Shaping a nanobody against a Klebsiella fimbrial chaperone

The starting design is a nanobody modelled against a fimbrial biogenesis chaperone from Klebsiella pneumoniae, lying across target loops, strands and a helix.

Target: MTCLFAPSLAQDRESLFWLNIKTIPSVKKNEVQANTLQLAIKKRLKFIYRPSAVKGLPEENADKLVWKKIGNQIQVTNPTPFYMNFSVITVGGKTFKPTLPEQTYVAPATERLFTIPAGAVGNTISWKIINDYGTSGKEFHSKY

Starting nanobody: EVQLVESGGGLVQAGGSLRLSCVASGIGAGLNHAAWYRQPPGNERDWVATIWGDATLYADSVKGRFTVSRDNAKNTLYLQMNSLEPEDTATYYCWDLTRDIWGQGTLVTVSS

Predicted complex (target, then binder):
């Protein structure tokens, strides 16, 4: 596996890549007459490159996300150079359920909209960030 | 305690330039991670730009026209705004991201 040498990647923020891995199990040679199902296991792995100039950790800075209501949606703004990977988002007492992989994070210097879950009440939001070790840290709270 | 004071706002014609300043004062008032936000009339605050140590980040709407910078000797954050458009009309706020402190804002009005 070749490390990406990255003079073409931004050096002032993290970059995200998807690595596709396809695994095909071996089939024994002498089973020609049997019906053989060959399963390909396709996995996508999220890979984040952090340039050395980007100081700090995403979990240390997850309190810097800014949330606001726009119509029936909630917008998060990420003013930091980190990808913020959510383990959970709770809006008005209801857990947000992502339907697309892109809804599980907010990119550096970017905004993202979420539909407010049905049955959410009030103006509270809480979230947790997946740290560099793949574990969930403390819960952050705000109002929108 | 640390306080932030923005200045440099005013009325400018479309296509013009302004330079905003945000001065941090108080004991330990260095700015390391800071941002500019703006609030257009009748709207909520929008992110404009961030300085994060030596890194700078910009909203798409201002990229190429605005430049954020910092003078550590003066504890001052700057926003150089060029090629101003009427849509840039807003109150501009400085945010100390480390201390979670906001300034009181400076009004920029861009007329066509």

Numbering is sequential along each chain, not by an antibody scheme. The binder's CDR2 meets the target's loop around P79–F82, framework W47 rests on target T77, P79 and A109, and framework D46 forms a salt bridge with target K68. In CDR3, W95 and L97 lean against target K64.

All structures and outcomes here are computed, not measured. Each variant changes binder residues in the template, the best design so far.

Problem: Does G30->N strengthen predicted binding?

Solution: No, it about matches the template, which stays. Neither glycine nor asparagine at this CDR1 position steadily contacts the target.

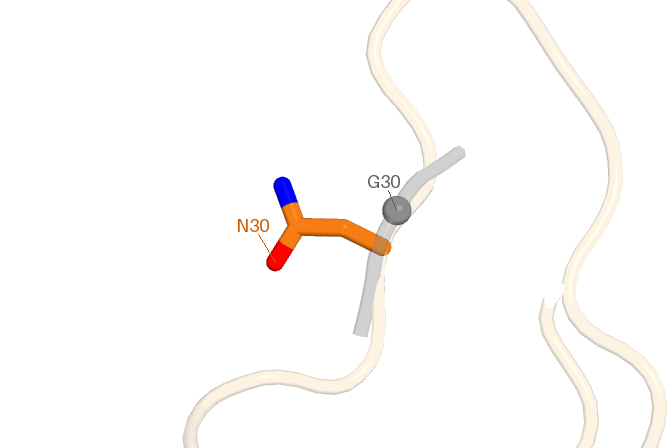
G30->N, old side chain gray and new orange, with no target residue (blue in close-ups) near enough to draw. These views use one predicted model apiece and draw its polar contacts as dashes; some don't hold up in repeat predictions, and the text doesn't count them.

Problem: With W52->F and L57->I, would the modelled complex be more or less stable?

Solution: Much less stable, with no reliable placement. In CDR2, W52 hydrogen-bonds to the backbone of target K55 and touches N61, K64 and T80–F82, while L57 meets target D12, R13, T80, P81 and A109. Phenylalanine lacks tryptophan's ring NH and isoleucine branches closer to the backbone, so either could be responsible.

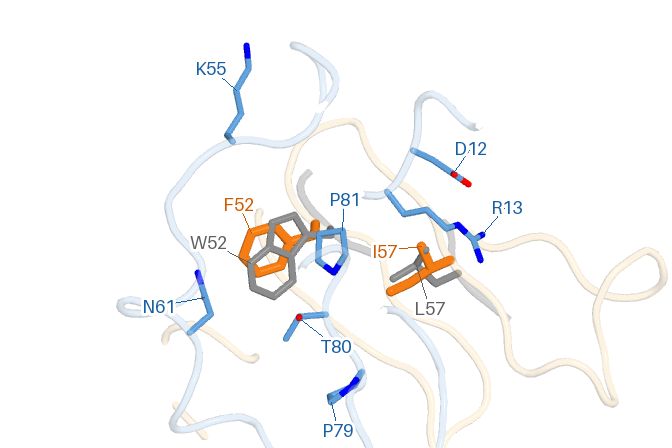
W52->F and L57->I near target K55, N61 and P79–P81.

Problem: Does the T50->L, T56->I variant gain or lose predicted affinity?

Solution: It loses a great deal, and its position becomes uncertain. Both sites are in CDR2. T50 hydrogen-bonds to the backbone of target P79, whereas T56 only grazes D12 and R13. Leucine has no hydroxyl for such a bond, a plausible but unisolated cause.

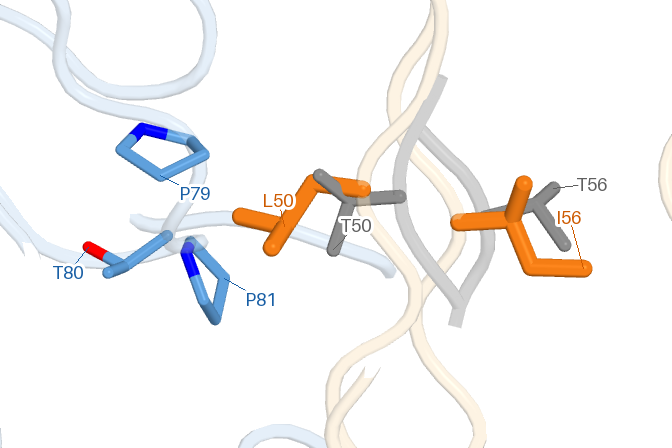
T50->L and T56->I, overlaid on the template's pose near target P79–P81.

Problem: Do L57->H and T98->H tighten predicted binding?

Solution: No, it weakens sharply, leaving no dependable model. A polar ring may fit poorly where L57 lies against target P81 and A109. CDR3's T98 only brushes target K64, but its share is unknown.

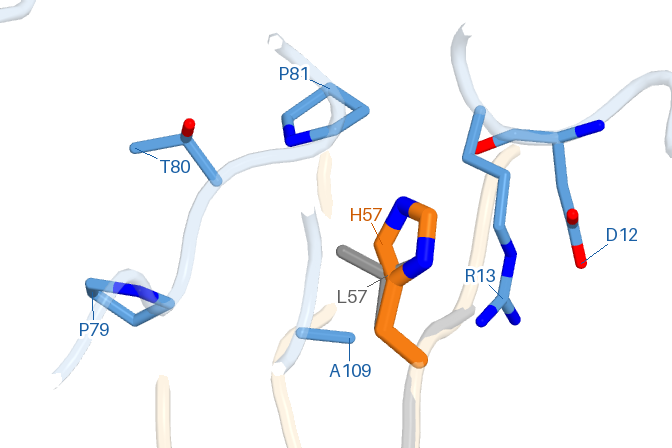
L57->H, overlaid on the template's pose near target R13, P81 and A109.

Problem: Would H33->E with R99->K make the modelled complex more or less stable?

Solution: More stable, and this becomes the template. Neither position, in CDR1 and CDR3 respectively, holds a steady target contact before or after, so contacts do not explain the gain.

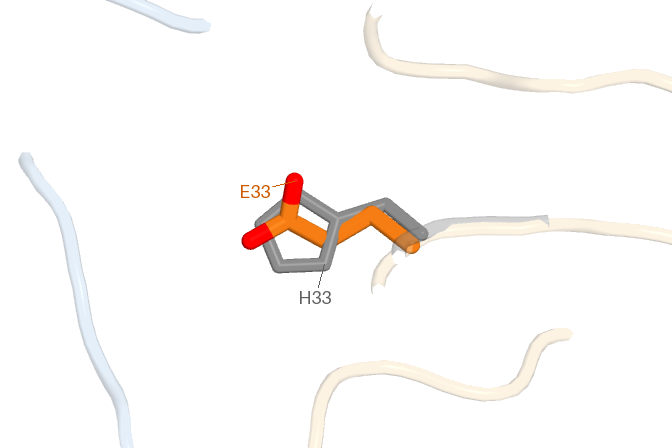
H33->E, with no target residue near enough to draw.

Problem: Is predicted affinity gained or lost with E33->A and K99->R?

Solution: Much is lost, and the binder cannot be placed reliably. Neither replaced residue has a steady target contact. Since the variant differs from the starting design only by A33, that position seems to matter, perhaps indirectly.

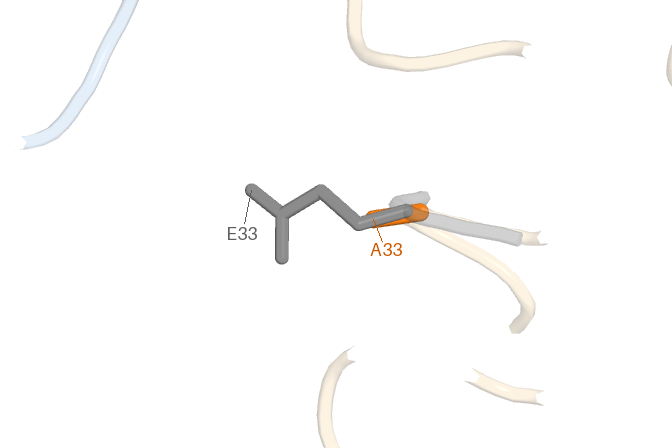
E33->A, overlaid on the template's pose, with no target residue near enough to draw.

Problem: Do W52->Y and L97->V bring stronger predicted binding?

Solution: No, it is far weaker, with no trustworthy arrangement. Tyrosine may fail to reproduce W52's broad face and its bond to target K55. Valine shortens residue 97, which in this template touches target K64 and shares a backbone hydrogen bond with it. The effects cannot be separated.

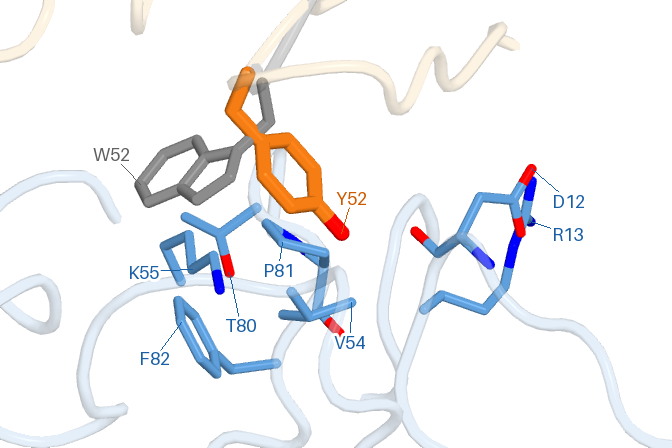
W52->Y, overlaid on the template's pose near target K55 and T80–F82.

Problem: If A55->L goes in, is the modelled complex more or less stable?

Solution: Much more stable, and L55 is carried forward. Alanine at this CDR2 position reaches only target D12. Leucine also reaches A53 and V54, probably covering a nonpolar patch that alanine leaves open.

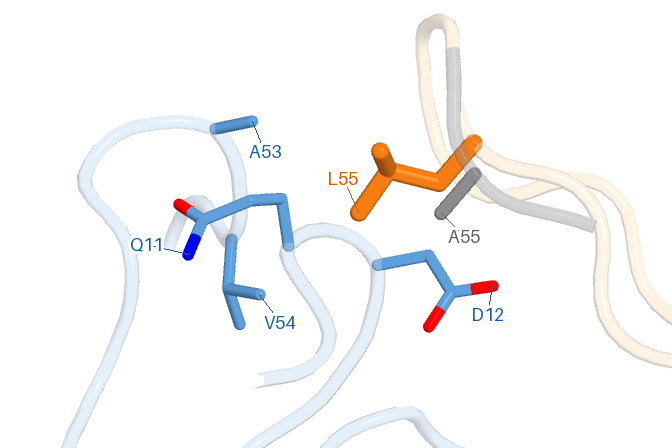
A55->L beside target D12, A53 and V54.

Problem: Does L55->M gain or lose predicted affinity?

Solution: It loses heavily. Methionine touches the same target residues, D12, A53 and V54, so contacts alone give no explanation. Its flexible, unbranched chain may fit less snugly.

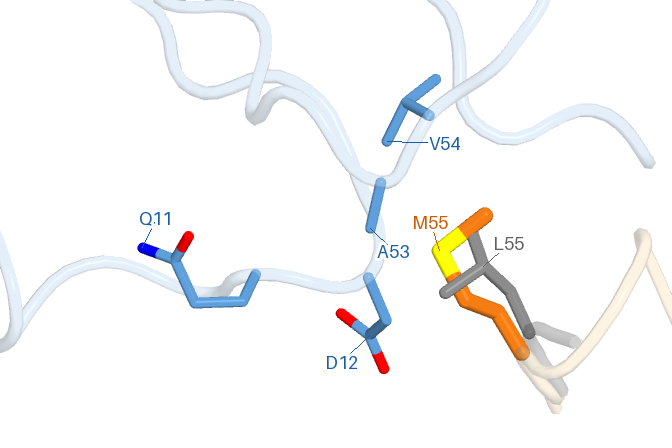
L55->M beside target D12, A53 and V54.

Problem: Does L97->P strengthen predicted binding?

Solution: No, it weakens. Both residues touch target K64. Proline restricts the backbone and lacks an amide NH, which may suit this part of CDR3 poorly.

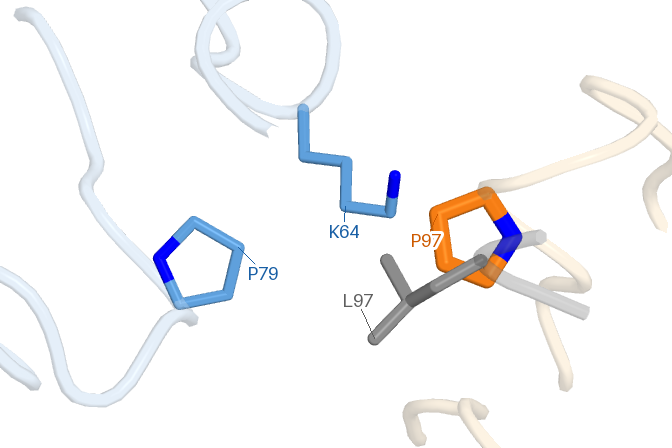
L97->P near target K64 and P79.

Problem: Would E33->I and L57->S leave the modelled complex more or less stable?

Solution: Far less stable, with no convincing placement. Isoleucine removes a negative charge that here just skims target N61 and K64. Serine gives up most of the nonpolar bulk L57 sets against target P81 and A109. Either loss could matter.

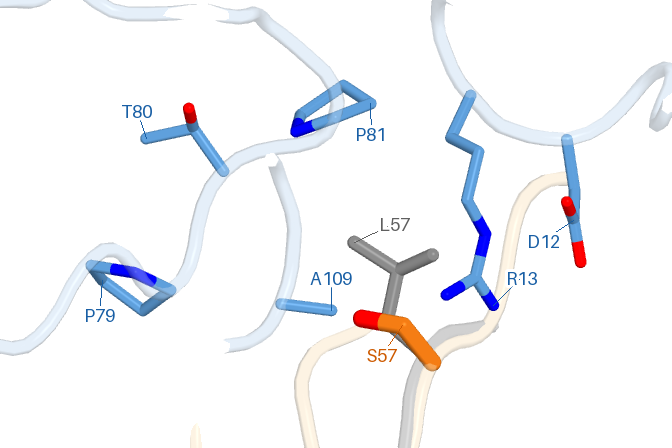
L57->S, overlaid on the template's pose near target R13, P81 and A109.

Problem: Does the W95->V, L97->Y variant gain or lose predicted affinity?

Solution: It gains, and both changes enter the template. Valine gives up W95's contacts with target K64 and V66, while Y97 keeps the contact with K64, and framework Y37 now meets V66. Binder T50, W52 and L57 lose packing against target P79, T80 and D12 respectively. Tyrosine's ring may suit the lysine's hydrocarbon stem while valine makes room, but neither change is tested alone.

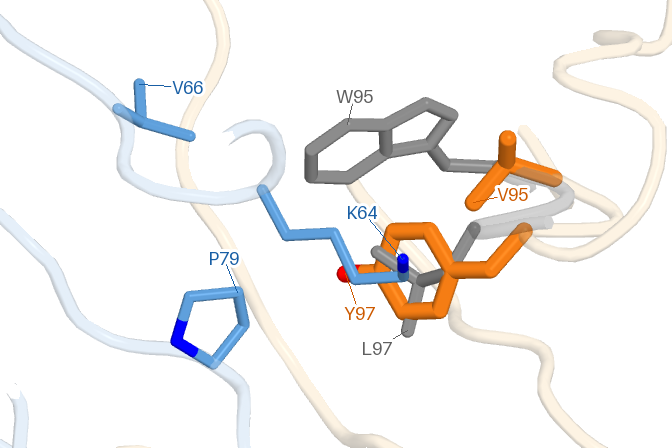
W95->V and L97->Y near target K64, V66 and P79.

Problem: Do L55->M and L57->I improve predicted binding?

Solution: No, it falls steeply. M55 keeps target D12 but loses A53 and V54, and I57 keeps T80 and A109 but loses R13 and P81. Methionine already fared badly alone, so isoleucine's share is unclear.

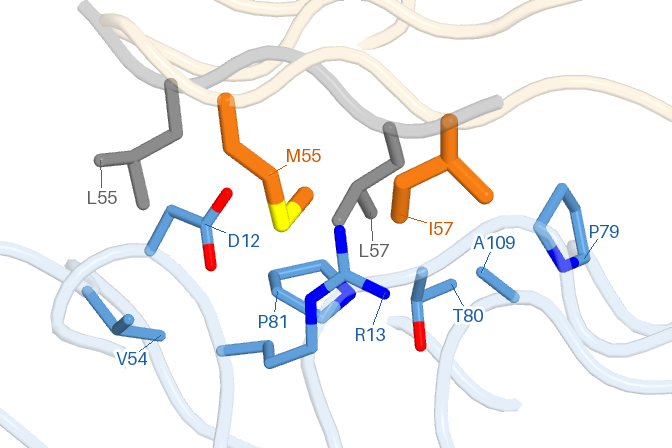
L55->M and L57->I near target D12, R13, V54 and P81.

Problem: With L55->Y, is the modelled complex more or less stable?

Solution: Much less stable. Tyrosine touches target D12 and A53 but misses V54, and binder Y37 loses target V66. The ring may be too bulky, nudging the binder out of place.

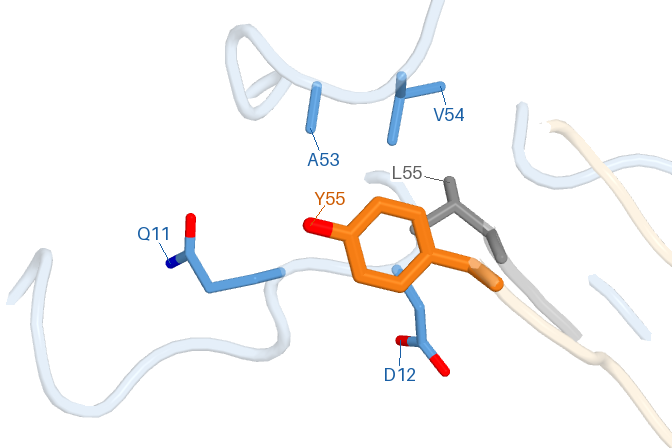
L55->Y beside target D12, A53 and V54.

Problem: Is predicted affinity gained or lost with L55->F and Y97->K?

Solution: Much is lost, and the binder sits differently. F55 leaves target D12, A53 and V54 for N61, K64, T80 and P81. K97 leaves target K64 and forms a salt bridge with D12, close to the like charge of R13. Either change might drive the move.

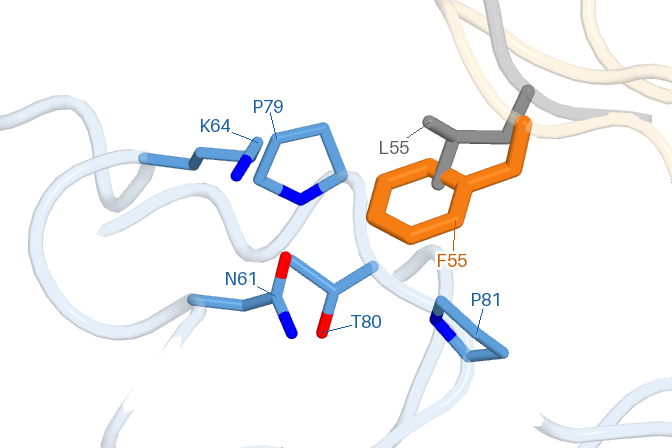
L55->F near target N61, K64, T80 and P81, with the old binder overlaid on the new pose.

Problem: Do L55->A and Y97->L give stronger predicted binding?

Solution: No, much weaker. A55 retains only target D12, L97 still touches K64, and binder W52 regains target T80. Losing A53 and V54 plausibly hurts, mirroring the earlier gain from leucine, though the change at 97 may contribute.

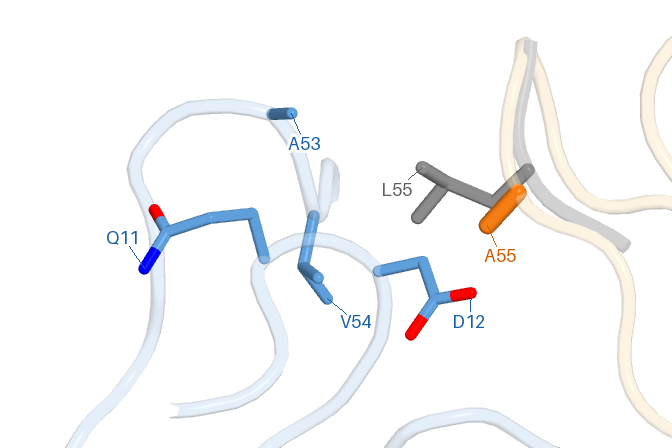
L55->A beside target D12, A53 and V54.

The best design overall carries H33->E, A55->L, W95->V, L97->Y and R99->K. It is predicted to bind far better than the starting design, with a confidently modelled interface.

Final nanobody: EVQLVESGGGLVQAGGSLRLSCVASGIGAGLNEAAWYRQPPGNERDWVATIWGDLTLYADSVKGRFTVSRDNAKNTLYLQMNSLEPEDTATYYCVDYTKDIWGQGTLVTVSS

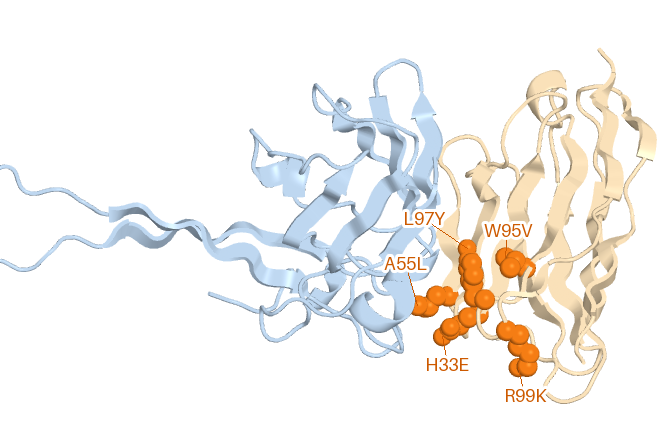
The final complex, target pale blue and binder pale orange, with side chains that differ from the start as orange spheres.

The predictions favor an interface built on CDR2. The clearest preference is leucine at binder position 55, against target D12, A53 and V54: alanine, methionine and tyrosine all do much worse. They also favor keeping T50 and W52, which hydrogen-bond to the target backbone at P79 and K55, and the nonpolar L57 against target P81 and A109, although these are only ever replaced alongside other changes.

In CDR3, the favored pairing is a small V95 with an aromatic Y97 against target K64. E33 with K99 is also favored, for unclear reasons. Framework Y37, W47 and D46 complete the modelled interface at target V66, P79 and K68, but are never varied. The predictions advise against proline at 97, alanine at 33, and assuming that a similar side chain can stand in for another in CDR2.